# Changing a minibinder against an aldolase

The target is 2-dehydro-3-deoxyphosphogluconate aldolase from Actinomycetes.

Target sequence: MVTRLEPGDRVRSTRIVAIVRDRTGVHLRAACDTLLEAGVSVLEVTTNTPGAAGVVADLIAAGATEVGMGTVRTVEHVRQAADAGASFIVTPTVSLPVGLAAQEAGMRWYPGAATPTEIETAWTAGATAVKVFPAGVLGGVRFIREVRAPLDDIPLIPTGGVRIDDIADYLATGALAVGMGSPLLGDAVASGDLKGLRVRAEAALAAVREATP

Starting binder: MVTYAQLQQLEAARDEVRQRLRELDRKGSKPSRRERKTTARLLAILERYPRQYAAELERQERS

Predicted starting complex, target first:
Amino acid sequence: MVTRLEPGDRVRSTRIVAIVRDRTGVHLRAACDTLLEAGVSVLEVTTNTPGAAGVVADLIAAGATEVGMGTVRTVEHVRQAADAGASFIVTPTVSLPVGLAAQEAGMRWYPGAATPTEIETAWTAGATAVKVFPAGVLGGVRFIREVRAPLDDIPLIPTGGVRIDDIADYLATGALAVGMGSPLLGDAVASGDLKGLRVRAEAALAAVREATP
Amino acid sequence: MVTYAQLQQLEAARDEVRQRLRELDRKGSKPSRRERKTTARLLAILERYPRQYAAELERQERS
């Protein structure tokens, strides 16, 4: 019997999960450091980003508390995340063996789901919270509002196409947090534009503060 | 509610990890101690769930 892990303090307070994905990985560590320094302290580094497991391990060793791995699809990916010291994993789909293995190993599980049935399936399987993906394509804020009406006990993280300007509206639905990739990261991992990244990270956090009285 | 599809997924994952552990133990390839240890831990986790799900399916069929 799997005991559901609760969301961490950082995702509850900052309400943003930064999704760090880049084909090159050239400035991966620096981009992660910039996000943390700005106060975006929940980082999901995808398995298909070069250097991901090593950077996750280094960030954890440096004191970060809510750094996880995304695009976890296999139990071997769970092993990599566990060995890196990740505090959570993100699966793109509701994968029961992957999610159970991760949670028993002490990592929070955030499966991706689109429909109410998939969301409830993920929740019943023991998810910490459910990533609604791809939220923008599904109907955005309105979709989240409609899903939450009958499923308001399931913490959701709308993900996919979430812009900084959307944050307040998503959070007003009662979502736990938002997942943000390229609207937050831009090309910073590839280009090294850390100043632009810091500006966007600060703007995103300001939007969270304005959504929360 | 448990389904047969869930049981099949768990059995497949268990079997994959069993195979991976055998590979790590066989070829004189020397996996790191951490890699082997974590793989064994994940196998121990996945050995339990198929039995639990099979038992729950049996109970559901009687209801």

All structures and binding outcomes here are computed, and none is measured.

## Variant 1

Q: What does E35→Q + R41→F + Y49→F do to the starting binder?

A: Predicted binding is greatly reduced, so the start remains the incumbent. Q35 removes a like-charge pairing with target E76, and F41 trades a backbone hydrogen bond to target A105 for packing against E104 and A105. F49 still touches target L100 and E104, but lacks the hydroxyl that hydrogen-bonded to E104, a possible cost.

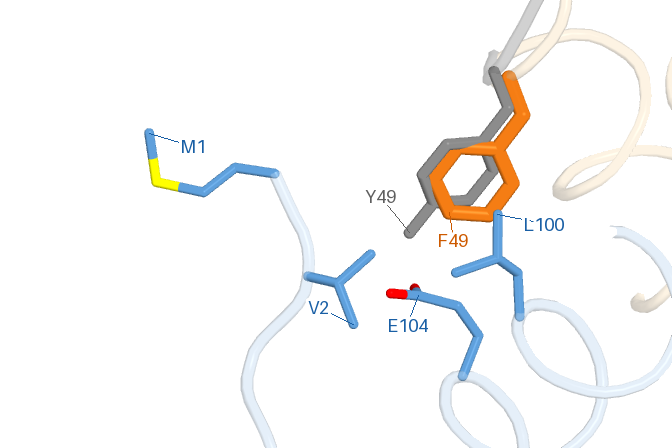
Y49→F near target L100 and E104, with the old side chain gray, the new one orange and target residues blue. In every panel, a dashed line is a polar contact in that particular model; the discussion ignores those that don't recur across predictions.

## Variant 2

Q: How does Q9→N + T39→M fare?

A: It is much less likely to bind, by the model, and has no reliable pose. In the incumbent's first helix, Q9 rests on target P97, which the shorter asparagine may not reach. T39, in the second helix, only grazes target R79.

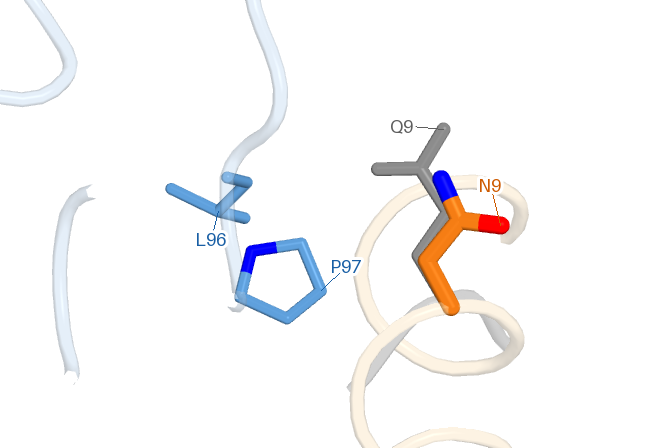
Q9→N beside target L96 and P97, overlaid on the incumbent's pose.

## Variant 3

Q: What follows from R20→E + E35→L?

A: A far weaker binder is expected, with no dependable placement. Binder R20 lies near target E76, where a glutamate could be repelled. Leucine at 35 removes an acid beside target R79.

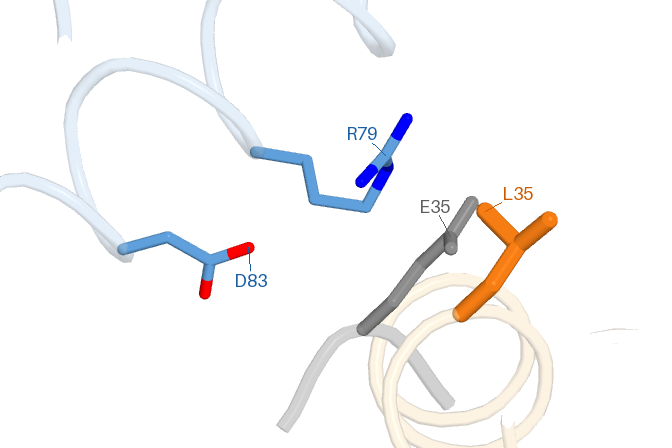
E35→L with target R79 and D83.

## Variant 4

Q: What about A5→E + R34→K + R41→F?

A: Predicted binding is improved, and this becomes the incumbent. Position 5 makes no lasting target contact, and K34 keeps arginine's hydrogen bond to the backbone of target D83. F41 gives up the hydrogen bond to target A105 but lays its ring against E104 and A105. Salt bridges also appear from binder R20 to target E76 and from binder E35 to target R79. These may explain the gain, though no single change can be credited.

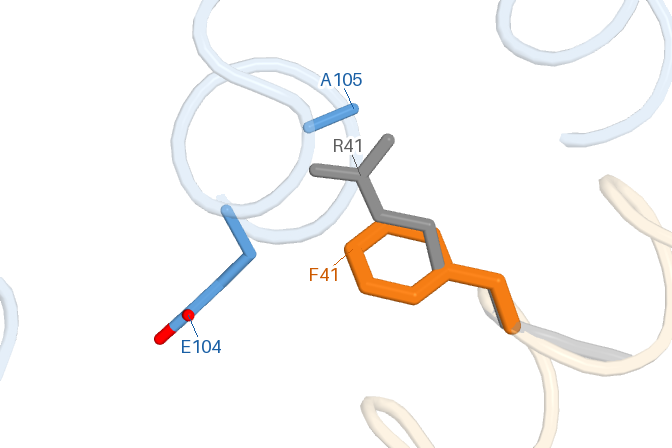
R41→F with target E104 and A105.

## Variant 5

Q: How does E35→D + T39→I + I45→Y compare?

A: By the model, binding is much less likely, and the pose is uncertain. Aspartate may be too short to keep E35's bridge to target R79, a residue that T39 only brushes. Tyrosine could crowd the spot where I45 meets target E104.

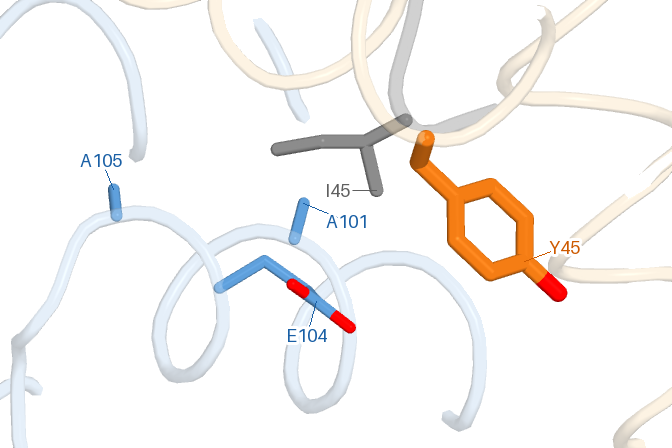
I45→Y near target A101, E104 and A105, overlaid on the incumbent's pose.

## Variant 6

Q: What does K34→R + E35→D + L42→K do?

A: Predicted binding falls sharply, leaving no trustworthy pose. R34 restores the starting residue by target D83, and D35 again shortens the acid. Binder L42 nestles against target V75, V78 and R79, so lysine would probably bury a charge in a largely nonpolar patch.

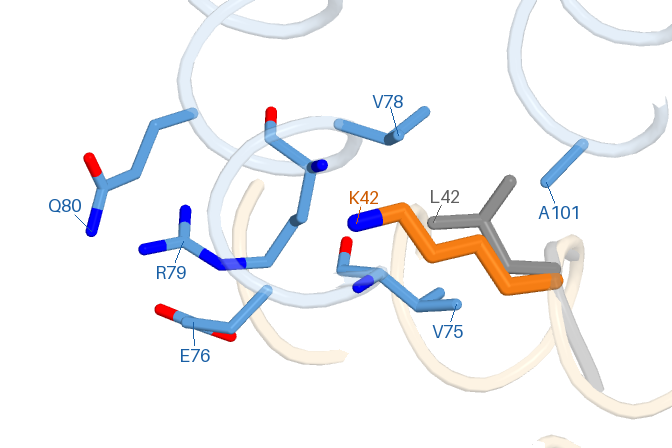
L42→K near target V75, V78 and R79, overlaid on the incumbent's pose.

## Variant 7

Q: What comes of Q9→E + R20→L + Y49→R?

A: The variant is expected to be a much weaker binder, and cannot be placed reliably. E9 brings a charge to the contact with target P97, and L20 cannot bridge to target E76. R49 replaces the ring lying on target L100, though it could in principle pair with E104. The cause is unresolved.

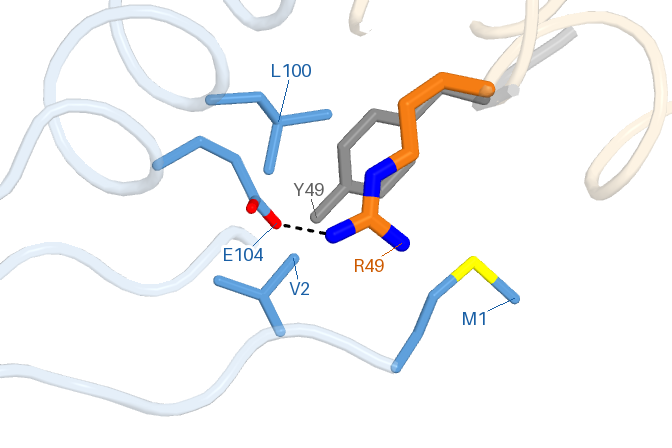
Y49→R with target L100 and E104.

## Variant 8

Q: How does K34→L + R48→F + Y53→F fare?

A: Predicted binding is greatly reduced, with no settled pose. Binder K34 hydrogen-bonds to target D83 and binder R48 bridges to target E104, and nonpolar side chains can do neither. F53 is a milder change, keeping the ring that met target M1 and L96.

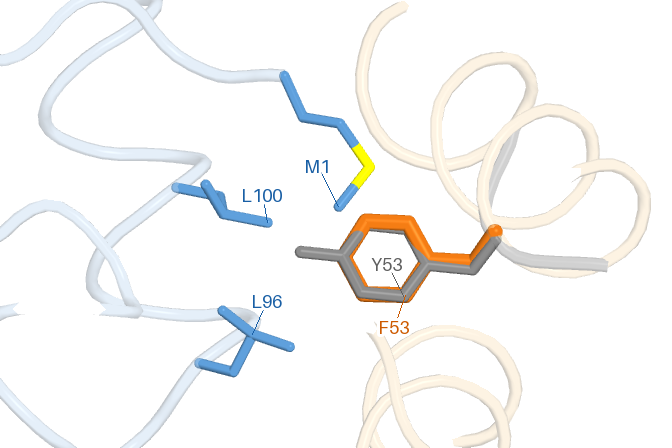
Y53→F near target M1, L96 and L100, overlaid on the incumbent's pose.

## Variant 9

Q: What happens with V2→M + L10→Y + A13→L?

A: The model makes binding far less likely and finds no convincing pose. Binder V2 hardly reaches target M1, but binder L10 and A13 both sit against target P97, with L10 also on L96. Larger side chains there may push the first helix away.

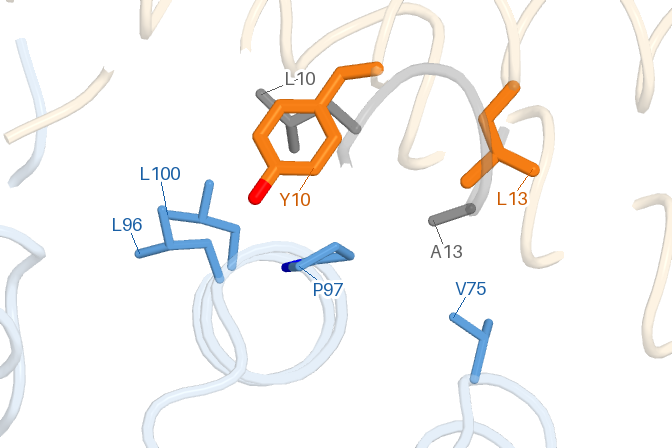
L10→Y + A13→L with target V75, L96 and P97.

## Variant 10

Q: What is the effect of E35→H + T38→Y + R48→Y?

A: A much weaker binder is expected, its position uncertain. The changes remove the charges that bridged to target R79 and E104. They also put a large ring where the compact T38 fits against target R79 and hydrogen-bonds to D83. Any of these could hurt.

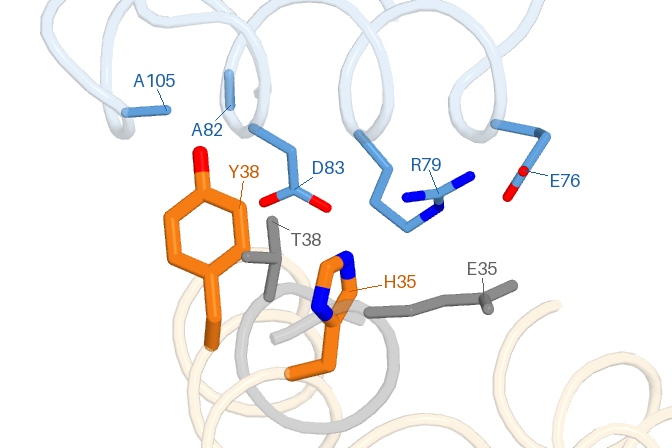
T38→Y + E35→H near target E76, R79 and D83, overlaid on the incumbent's pose.

## Variant 11

Q: How does L42→W + Y49→M + Y53→F compare?

A: Predicted binding drops steeply, and no pose is dependable. Tryptophan is hydrophobic but may be too large for leucine's place against target V75, V78 and R79. M49 cannot reproduce tyrosine's hydrogen bond to target E104, while F53 removes a hydroxyl near target L96.

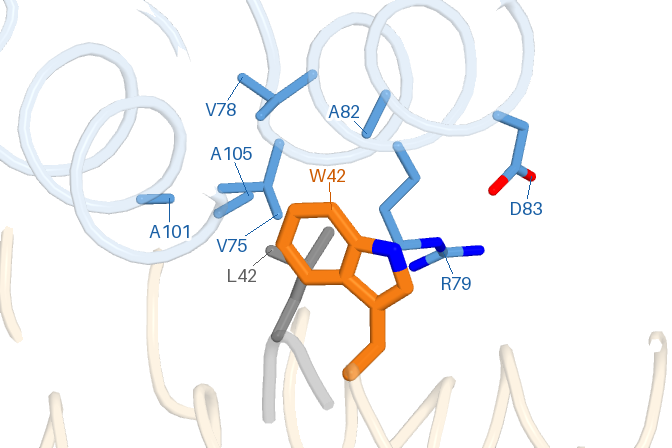
L42→W with target V75, V78 and R79.

## Variant 12

Q: What does V17→A + R20→L do?

A: It is expected to be a stronger binder and takes over as the incumbent. A17 largely withdraws from target V75, while L20 exchanges the salt bridge to target E76 for packing on V75 and E76. Binder E16 now meets target T74 and V75 and hydrogen-bonds to the V75 backbone. The smaller residue 17 may let its neighbours settle closer. R20→L also appears in variant 7, so its companions evidently matter.

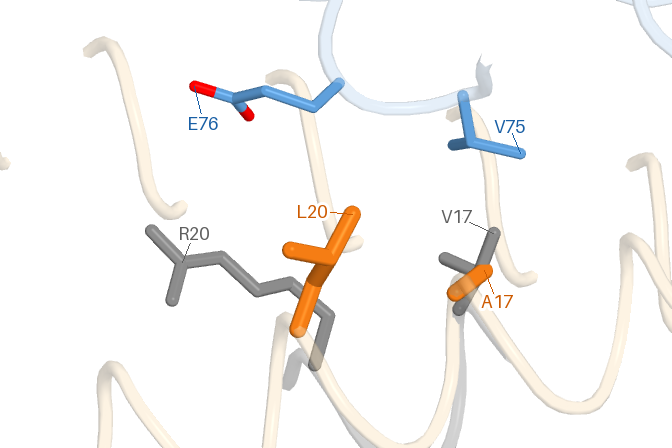
V17→A + R20→L with target V75 and E76.

## Variant 13

Q: What about Q9→F + Y49→D?

A: Binding is much less likely, by the model, and the pose is unreliable. Phenylalanine adds bulk where Q9 meets target P97. Aspartate replaces a hydrogen-bond donor to target E104 with a like charge, which probably repels it.

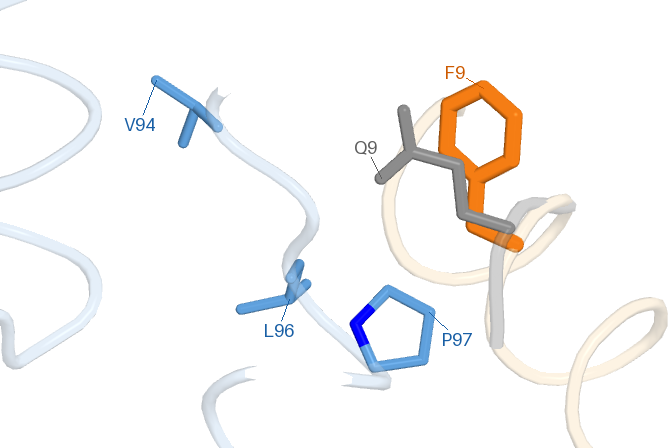
Q9→F near target V94, L96 and P97, overlaid on the incumbent's pose.

## Variant 14

Q: What follows from F41→M + R48→N + Y49→F?

A: Predicted binding is reduced. All three positions let go of target E104: M41 only skims target A105, N48 loses the salt bridge, and F49 loses the hydrogen bond while touching target V2 and L100. Nearby packing shifts, with binder I45 and L46 reaching target A101 as L42 leaves it, but this apparently does not compensate.

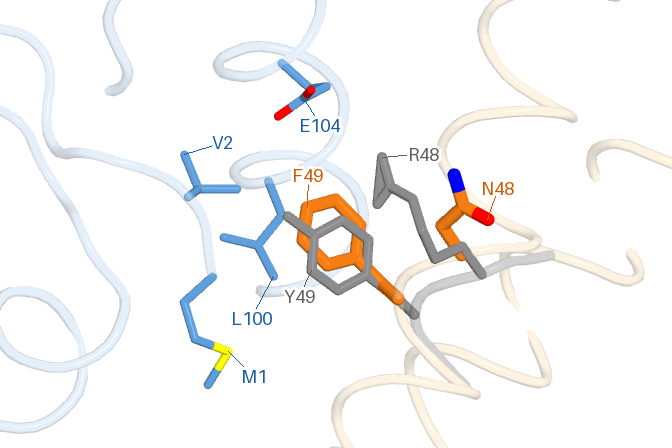
R48→N + Y49→F with target V2, L100 and E104.

## Variant 15

Q: How does A13→G + Y49→K + P50→V fare?

A: This variant is more likely to bind, by the model, and becomes the incumbent. K49 still lies against target L100 and E104, and replaces the hydrogen bond to E104 with a salt bridge. G13 only grazes target V75 and P97, and position 50 has no stable target contact before or after.

Binder Q9 gains a hydrogen bond to the backbone of target L96. Binder I45 and L46 reach target A101, while F41 leaves target E104. Charge pairing and a closer fit may both contribute, but the changes are not tested separately.

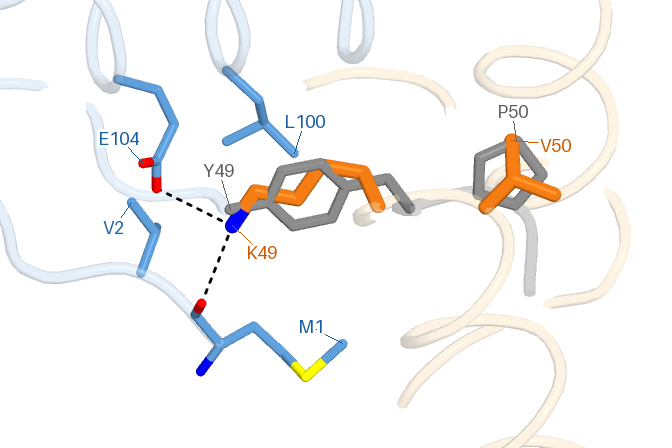
Y49→K + P50→V with target L100 and E104.

## Variant 16

Q: What comes of E35→Y + L42→Y + L46→N?

A: Predicted binding is greatly reduced, without a credible pose. Y35 cannot form the salt bridge to target R79, and Y42 may overfill the space by target V75 and V78. N46 puts a polar amide where leucine covers nonpolar target P97 and A101.

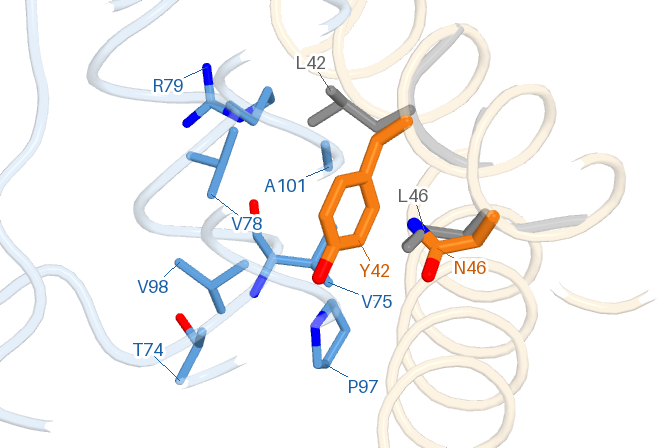
L42→Y + L46→N near target V75, V78, P97 and A101, overlaid on the incumbent's pose.

## Variant 17

Q: What does T39→D + L46→S do?

A: It is expected to be a far weaker binder, with no reliable placement. D39 adds an acid where threonine scarcely contacts target R79. Small, polar S46 probably leaves target P97 and A101 poorly covered.

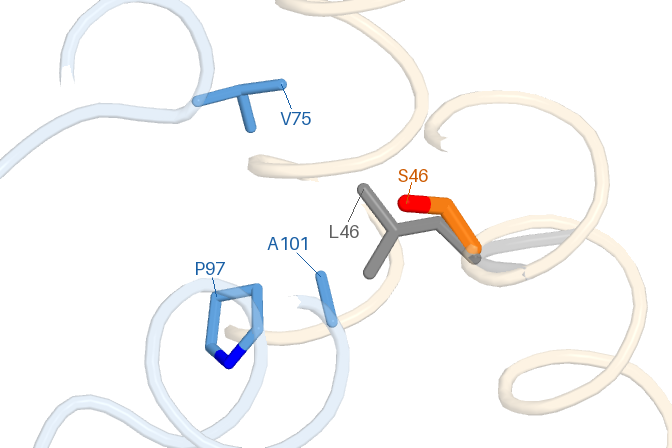
L46→S near target V75, P97 and A101, overlaid on the incumbent's pose.

## The resulting design

Variant 15 is the best overall, with a confidently modelled interface and predicted binding far better than the start's. It carries A5→E + A13→G + V17→A + R20→L + R34→K + R41→F + Y49→K + P50→V.

Final binder: MVTYEQLQQLEAGRDEARQLLRELDRKGSKPSRKERKTTAFLLAILERKVRQYAAELERQERS

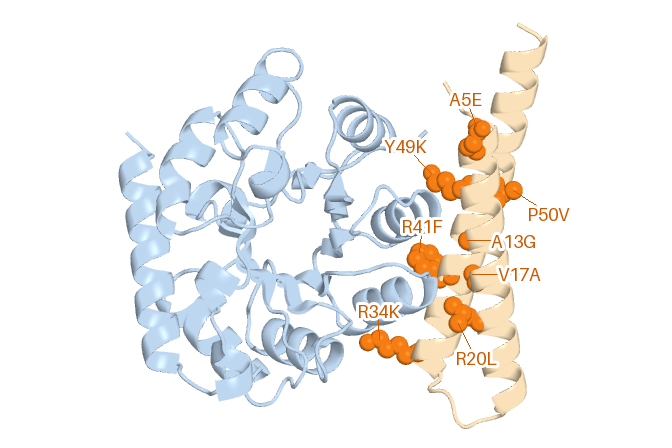
The final complex, with the target pale blue, the binder pale orange and side chains that differ from the start as orange spheres.

## What this target wants

The predictions favor moderately sized hydrophobic side chains at the centre. Binder L10, L20, L42, I45 and L46 cover target V75, V78, L96, P97 and A101, flanked by binder F41 on target A105 and Y53 on target L100. Small residues at binder positions 13 and 17 accompany gains, along with hydrogen bonds from binder Q9 and E16 to the target backbone.

Around that centre, they favor matched polar partners: binder E35 for target R79, binder K34 and T38 for target D83, and binder R48 and K49 for target E104. Charge alone is no guarantee, since the variants carrying D35 or R49 fare badly.

The predictions disfavor replacing binder Q9 or E35, putting large rings or a charge at 42, making 46 polar, and stripping target E104 of its partners. Because every variant combines changes, these preferences remain inferences.